The nanobody covered a surface of a Nocardia MORN repeat protein where strands bearing aromatic and charged side chains lay beside loops, including a polar stretch near the amino terminus. The structures described here were modeled and the outcomes computed, so every effect on binding is a prediction and none was measured.

Target sequence: MTGSEPIDVDDPDADMSNEYSQMFYRGERYTGEAVERGTDGTIIGLWTFVDGFEEGPSKSWYPDGAPKHTGMVARNRPVGEWREWYPDGRLQEVSVFDGPGKLVSRKKWDENGVLIDEIPRTGQPDAAGGAGEQGV

Starting nanobody, numbered sequentially along its chain: QVQLVESGGGLVQPGRSLRLSCAASGYDISTQPVAWYRQAPGKQRELVASIIFGFRANYADSVKGRFTISRDNGKNTVYLQMNSLKPEDTAVYYCNVVYDNYWGQGTQVTVSS

Backbone model:
Amino acid sequence: MTGSEPIDVDDPDADMSNEYSQMFYRGERYTGEAVERGTDGTIIGLWTFVDGFEEGPSKSWYPDGAPKHTGMVARNRPVGEWREWYPDGRLQEVSVFDGPGKLVSRKKWDENGVLIDEIPRTGQPDAAGGAGEQGV
Amino acid sequence: QVQLVESGGGLVQPGRSLRLSCAASGYDISTQPVAWYRQAPGKQRELVASIIFGFRANYADSVKGRFTISRDNGKNTVYLQMNSLKPEDTAVYYCNVVYDNYWGQGTQVTVSS
């Protein structure tokens, strides 16, 4: 309940309206967790801050509790592997970051599981037997 | 060589809608927060909306329920859909890549009868 309790992102004392979108709580840079709640009070988002910067786990859920996204943040930048899912649990997007904020790869699928975007693009096969040229 | 180019501003009557675009080149804008700011004559620049990587949008109280920020990764573009426009929404609107502090030149929105 005291200073170690998560704040609600909709708390009137929580403010991210500053120039760098950093979290202030009651006029001070916030360290701790913040939660987003759906209309029924269910936690649907969890964000972690250190000195106003997003730092640590980043997670959200659909109202029924299914995962919506997972990832890790280092000082406002994504790091490592980020995943997003459709409500039915199918994978929607996977992004990989090498060092803070440096996108290495991304794949996106539609609701039917069809790949609809990819970075780096694989429309041209690499020399190691890429797609489109294989007989298998 | 990051460039952010805003477009979609114009003169509209109160109650109408506009859609602003922020097209980026030389940078993947989905890797960090992107924000829309606005500045009216004689006023300080204020945050309007921001979209954090891959998920939640934040809005200024004055625009909640009327404005929607969104992103199209295929076009490397962030949008601001502005509905139910009011005269107090008149301003130059700027796109901002938050942590690397890149800004566009702005696009004028004027809401008047």
């Amino acid at each position: 309940m005291t200073g170690s309790e998560p704040i609600d992102v909709d708390d009137p004392d929580a403010d991210m309206s500053n120039e760098y979108s950093q979290m202030f709580y009651r006029g001070e840079r916030y360290t701790g967790e913040a939660v987003e709640r759906g209309t029924d009070g269910t936690i649907i988002g969890l964000w972690t801050f250190v000195d106003g910067f997003e730092e640590g786990p980043s997670k959200s859920w659909y109202p029924d509790g299914a995962p919506k996204h997972t990832g890790m943040v280092a000082r406002n930048r994504p790091v490592g592997e980020w995943r997003e899912w459709y409500p039915d649990g199918r994978l929607q997007e996977v992004s990989v970051f090498d060092g803070p904020g440096k996108l290495v790869s991304r794949k996106k699928w539609d609701e039917n599981g069809v790949l609809i975007d990819e970075i780096p693009r694989t429309g041209q096969p690499d020399a190691a037997g890429g797609a489109g040229e294989q007989g298998v | 060589q990051v460039q952010l180019v805003e477009s979609g501003g114009g003169l509209v009557q109160p109650g109408r809608s506009l859609r602003l675009s922020c097209a980026a080149s030389g940078y993947d804008i989905s890797t960090q927060p992107v924000a829309w700011y606005r500045q009216a004559p004689g006023k300080q620049r204020e945050l309007v909306a921001s979209i954090i990587f891959g998920f939640r949008a934040n809005y200024a109280d004055s625009v909640k329920g009327r404005f929607t920020i969104s992103r199209d990764n295929g076009k490397n573009t962030v949008y601001l859909q502005m509905n139910s426009l009011k005269p107090e929404d008149t301003a130059v609107y700027y796109c901002n890549v938050v942590y690397d502090n890149y800004w566009g030149q702005g696009t004028q929105v004027t809401v008047s009868s």

In the starting model, CDR2 residues F53 and F55 lay against a largely aromatic patch of the target, around W47, W82 and F97. D28 and S30 of CDR1 engaged target R106, Y99 of CDR3 met target N76 and R77, and the framework touched target S17 and E19. Each mutant was made from, and compared with, the best design so far, termed the parent.

With P33->Q in CDR1 and F53->Y in CDR2, the predicted association with the target improved. Proline had only grazed target N76, whereas glutamine hydrogen-bonded to target S21, and tyrosine kept the phenylalanine's packing on target P78, W82 and F97. Elsewhere, binder S50 bonded to target S21, I52 reached target N76 and Y99 reached target Y20. A polar amide plausibly suited the polar loop, although the two mutations could not be credited separately. This mutant became the parent.

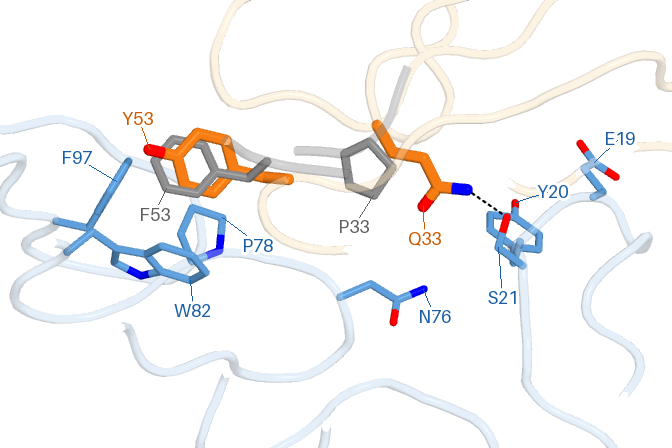
P33->Q and F53->Y near target S21, N76, P78, W82 and F97, with old side chains in gray, new ones in orange and target residues in blue. The close-ups each come from a single predicted structure, whose polar contacts are dashed; a bond that most other predictions lack is treated as absent in the text.

Once N58->S was made in CDR2, the modeled interaction remained about as strong as in the parent. Like asparagine, serine lay against target M16 and hydrogen-bonded to S21, and it added a bond to the M16 backbone. Binder Q33 and R56 also gained bonds to the backbone of this loop. The extra contacts brought no clear benefit, and the parent was retained.

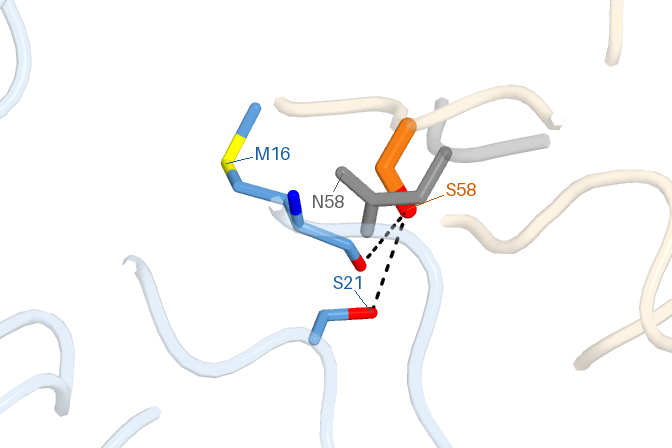
N58->S beside target M16 and S21.

Where F55->G was made in CDR2, predicted affinity fell steeply. The phenylalanine had rested against target V9, M16, W47 and F49, and glycine kept no steady contact. The nanobody shifted, gaining a salt bridge from D100 to target R77 but losing the packing of L47 on target N18 and of I52 on target N76. In this parent, apparently, nothing compensated for the missing ring.

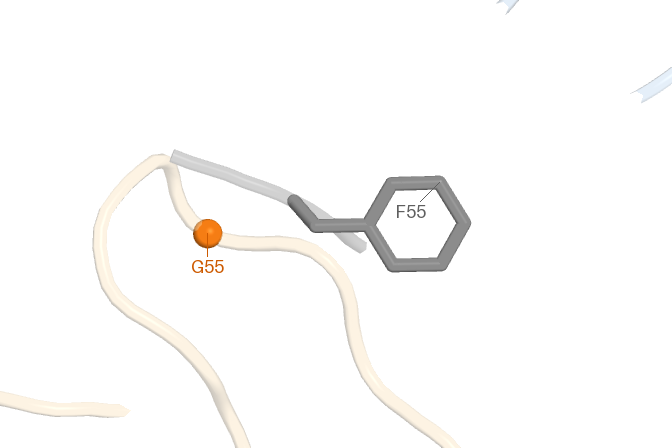
F55->G, with the old binder superimposed on the new pose and no target residue near enough to be drawn.

The D28->I mutant, altered in CDR1, was expected to bind less avidly than the parent. In this parent the aspartate only brushed target L103 and R106. Isoleucine packed on target Q134 instead, and binder L47 lost contact with target N18. A hydrocarbon side chain may have been a poor neighbor for the charged R106, and the mutation was discarded.

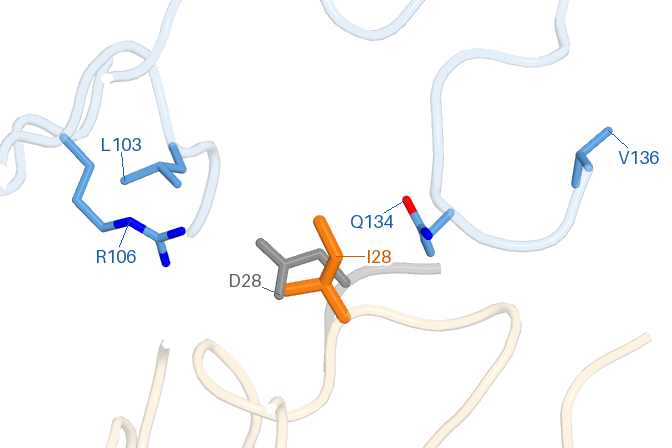
D28->I near target L103, R106, Q134 and V136.

The computed affinity of the Q33->R mutant sank far below that of the parent. Glutamine had hydrogen-bonded to target S21, but with arginine the nanobody could not be placed reliably on the target. The longer, charged side chain may not have fitted against the loop, though no dependable structure was available to show this.

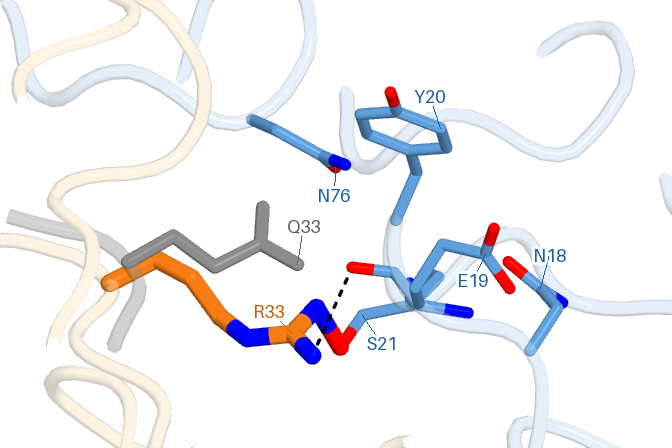
Q33->R near target N18, E19, Y20, S21 and N76.

The complex formed by the mutant bearing both F55->G and N58->S was predicted to be tighter than the parent's. Glycine again surrendered the ring's packing, merely skimming target W47, and serine again bonded to the target M16 backbone and S21. Binder Q33 and R56 gained their backbone bonds to target E19 and S21, and R56 now also packed on target F49, a former partner of the ring. Singly, on the same parent, one mutation had been very harmful and the other neutral, so the benefit belonged to the pair. Serine perhaps secured the loop while glycine left room for the arginine. Both were carried forward.

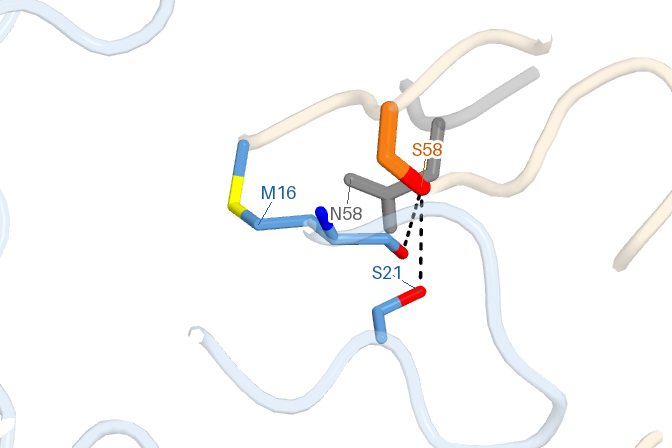
N58->S, in the mutant also carrying F55->G, beside target M16 and S21.

With R56->K in CDR2 and Y99->K in CDR3, the predicted association deteriorated sharply, and no trustworthy binding arrangement emerged. Arginine had packed on target M16, W47, F49 and E54, formed a salt bridge with E54, and hydrogen-bonded to N76 and the S21 backbone. Tyrosine had lain against target Y20 and R77. Lysine offers neither the flat, multiply bonding guanidinium nor an aromatic ring, so either mutation could have been responsible.

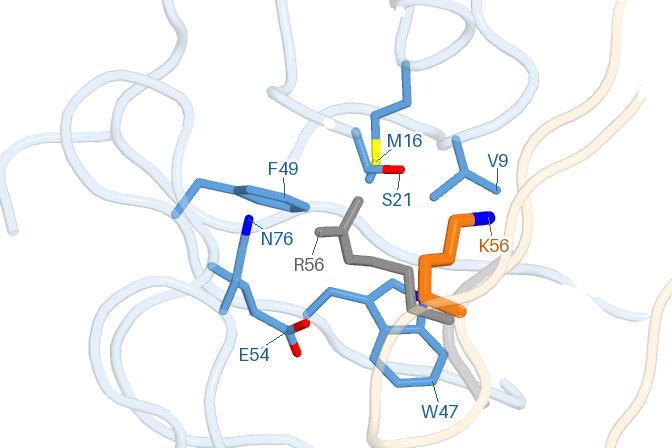
R56->K, in the mutant also carrying Y99->K, among target M16, S21, W47, F49, E54 and N76.

Once A57->K was made in CDR2, the modeled interaction was strengthened. Alanine had made only glancing contact with target M16, whereas lysine was long enough to form a salt bridge with target E36. The new charge pair presumably outweighed the loss of binder R56's packing on target E54 and its bond to N76. This mutant became the parent.

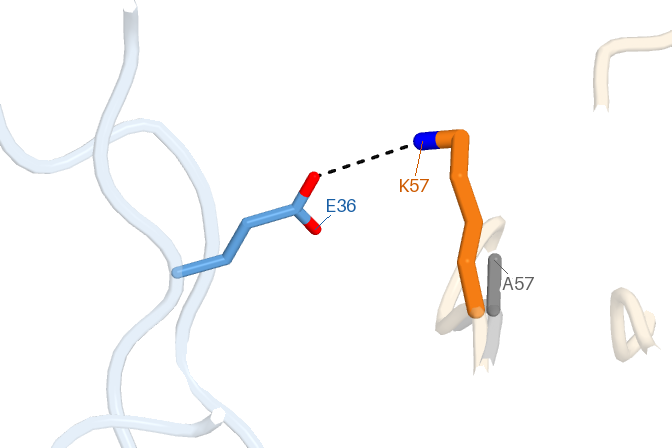
A57->K beside target E36.

Where S58->G and Y59->R were made together in CDR2, predicted affinity dropped a long way. Glycine lost the serine's packing on target M16 and its bonds to the M16 backbone and S21, and binder Q33 also let go of S21. Position 59 scarcely met target S17 with either side chain. The contacts therefore pointed toward the missing serine, although neither mutation was tested alone.

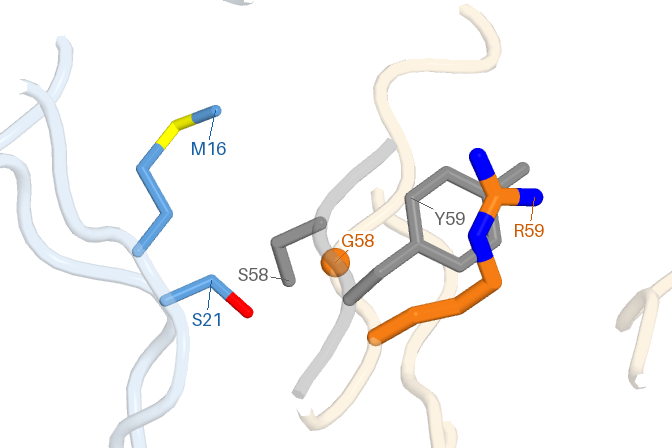
S58->G and Y59->R, with target M16 and S21.

The I52->V mutant, one carbon smaller at this CDR2 position, was expected to bind more avidly than the parent. Isoleucine had been at the margin of target S21 and E54, and valine just grazed E54. The gains appeared next door, where binder Y53 packed on target H69 and hydrogen-bonded to E93. The smaller neighbor may have let the tyrosine settle more closely against the strands. Valine was carried forward.

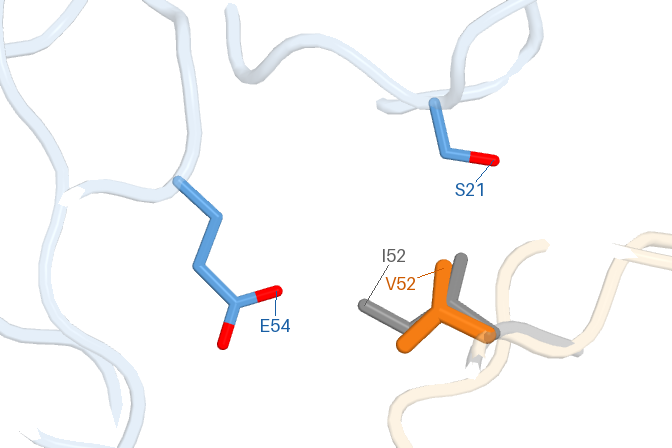
I52->V near target S21 and E54.

The computed affinity of the R56->Y mutant lay far beneath the parent's. Tyrosine packed on target V9, M16, M23 and W47, but lacked the arginine's salt bridge with E54, its bond to the S21 backbone and its contact with F49. Binder Y53 also lost target H69 and E93, and Q33 lost target Y20. The site seemed to require charge and hydrogen bonding as well as a flat surface.

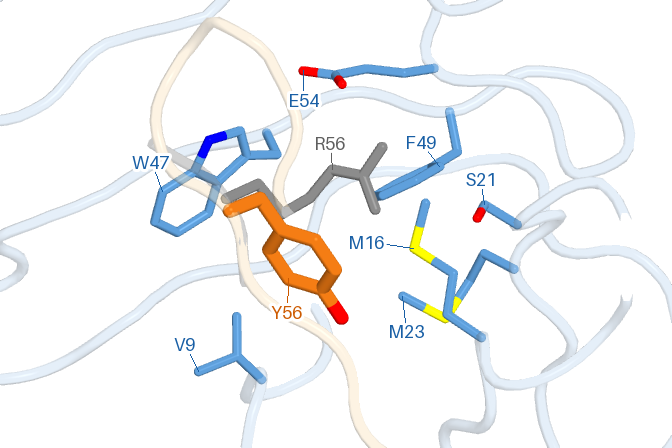
R56->Y among target V9, M16, S21, M23, W47, F49 and E54.

The complex formed by the D28->T mutant was predicted to be about as tight as the parent's. Aspartate formed a salt bridge with target R106 in this parent, while threonine hardly reached that residue. The bridge thus appeared dispensable, and the earlier result with isoleucine suggested that being small and polar mattered more here than being charged. The parent was retained.

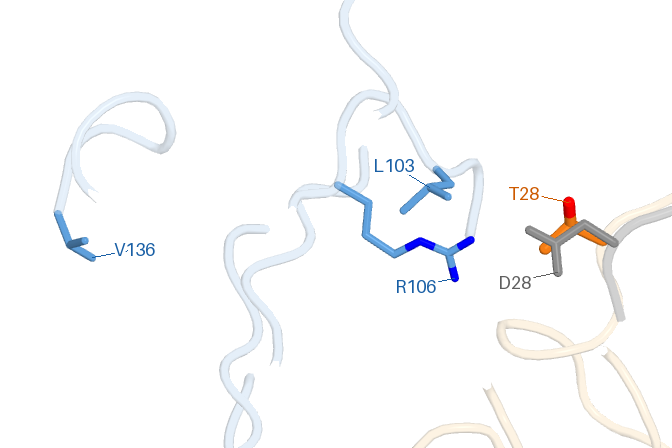
D28->T near target L103, R106 and V136.

With G55->L and S58->T, the predicted association weakened greatly. Glycine had lain lightly against target E36 and W47, while leucine only skirted target S60, H69 and E84, recovering none of the former phenylalanine's packing. Threonine kept the contacts with target M16 and S21 but lost the M16 backbone bond. Binder Y53 gained a bond to target S95 while leaving H69, and D28 lost its salt bridge. Added bulk at either position may have unsettled CDR2.

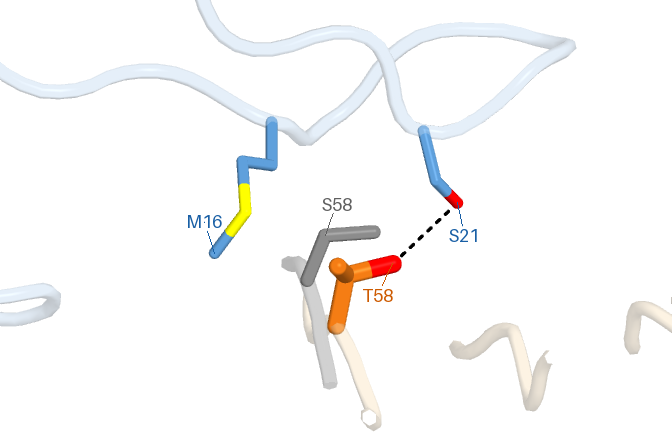
S58->T, in the mutant also carrying G55->L, beside target M16 and S21.

Once G54->T was made in CDR2, the modeled interaction was severely undermined. Glycine had sat close to target W47, S58, H69 and W82 with little direct contact. Threonine hydrogen-bonded to target E54 and packed on it and W82, but binder Y53 lost target H69 and E93. A branched side chain probably crowded this spot or restricted the turn, at a cost its own contacts did not repay.

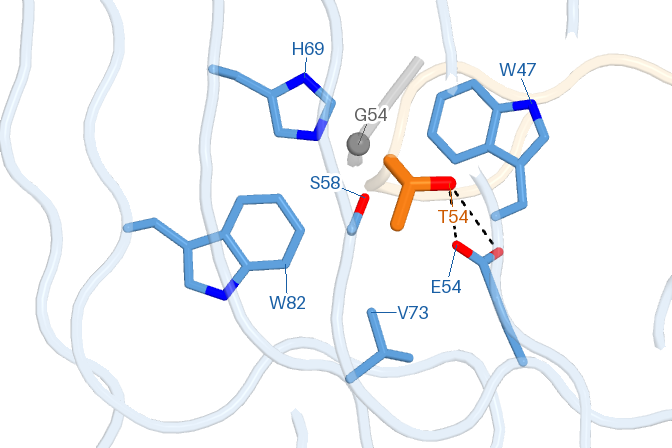
G54->T among target W47, E54, S58, H69, V73 and W82.

Where Y59->S in CDR2 accompanied V98->Y in CDR3, predicted affinity declined steeply. Position 59 lost its faint contact with target S17. Valine had packed on target Y20, and the new tyrosine covered both E19 and Y20, but binder Q33 and Y99 lost their own hold on Y20. Binder Y53 left target H69 and gained a bond to S95. The larger ring may have displaced its neighbors, although a role for position 59 could not be excluded.

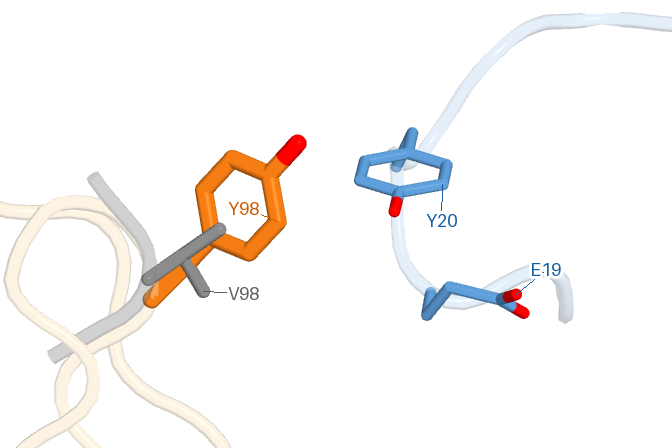
V98->Y, in the mutant also carrying Y59->S, beside target E19 and Y20.

The Y99->L mutant was expected to bind less avidly than the parent. Tyrosine had spanned target Y20 and R77, whereas leucine touched only Y20. An aromatic ring can lie favorably against an arginine, which probably explained why a shorter aliphatic side chain did less well.

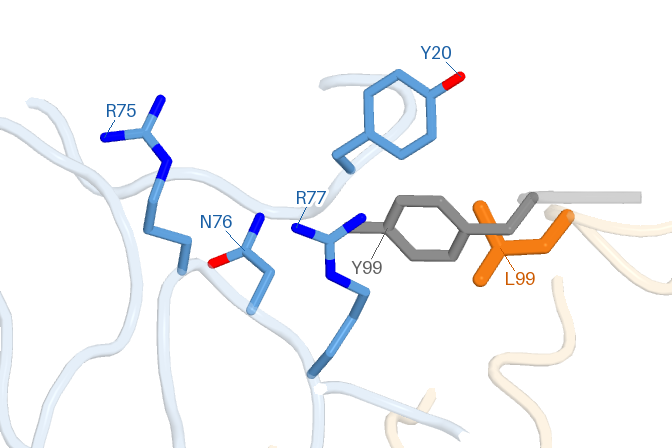
Y99->L near target Y20, R75, N76 and R77.

The best design overall was the I52->V mutant, which also carried P33->Q, F53->Y, F55->G, A57->K and N58->S. It was predicted to bind far better than the starting nanobody, and its interface was modeled with confidence.

Final sequence: QVQLVESGGGLVQPGRSLRLSCAASGYDISTQQVAWYRQAPGKQRELVASIVYGGRKSYADSVKGRFTISRDNGKNTVYLQMNSLKPEDTAVYYCNVVYDNYWGQGTQVTVSS

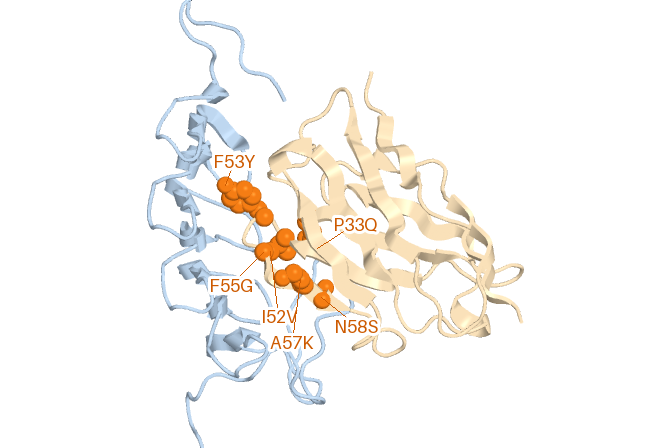
The whole final complex, with the target in pale blue, the binder in pale orange and side chains that differ from the start as orange spheres.

The predictions favored a binder that held the target's polar loop and aromatic strands together, chiefly through CDR2. They favored tyrosine at binder position 53 against target H69, P78, W82, E93 and F97, arginine at 56 to combine packing with a salt bridge to target E54, and lysine at 57 for target E36. The loop from target M16 to S21 was best met by modest hydrogen-bonding side chains, namely Q33, S50 and S58, with V98 against target Y20 and an aromatic residue at 99 bridging to target R77. Small residues suited the rest of CDR2: valine at 52, glycine at 54 and, when paired with S58, glycine at 55. Position 28 accepted aspartate or threonine. The models disfavored isoleucine at 28, arginine at 33, tyrosine at 56, leucine at 99 and added bulk that disturbed the seating of Y53, even when it made new contacts of its own.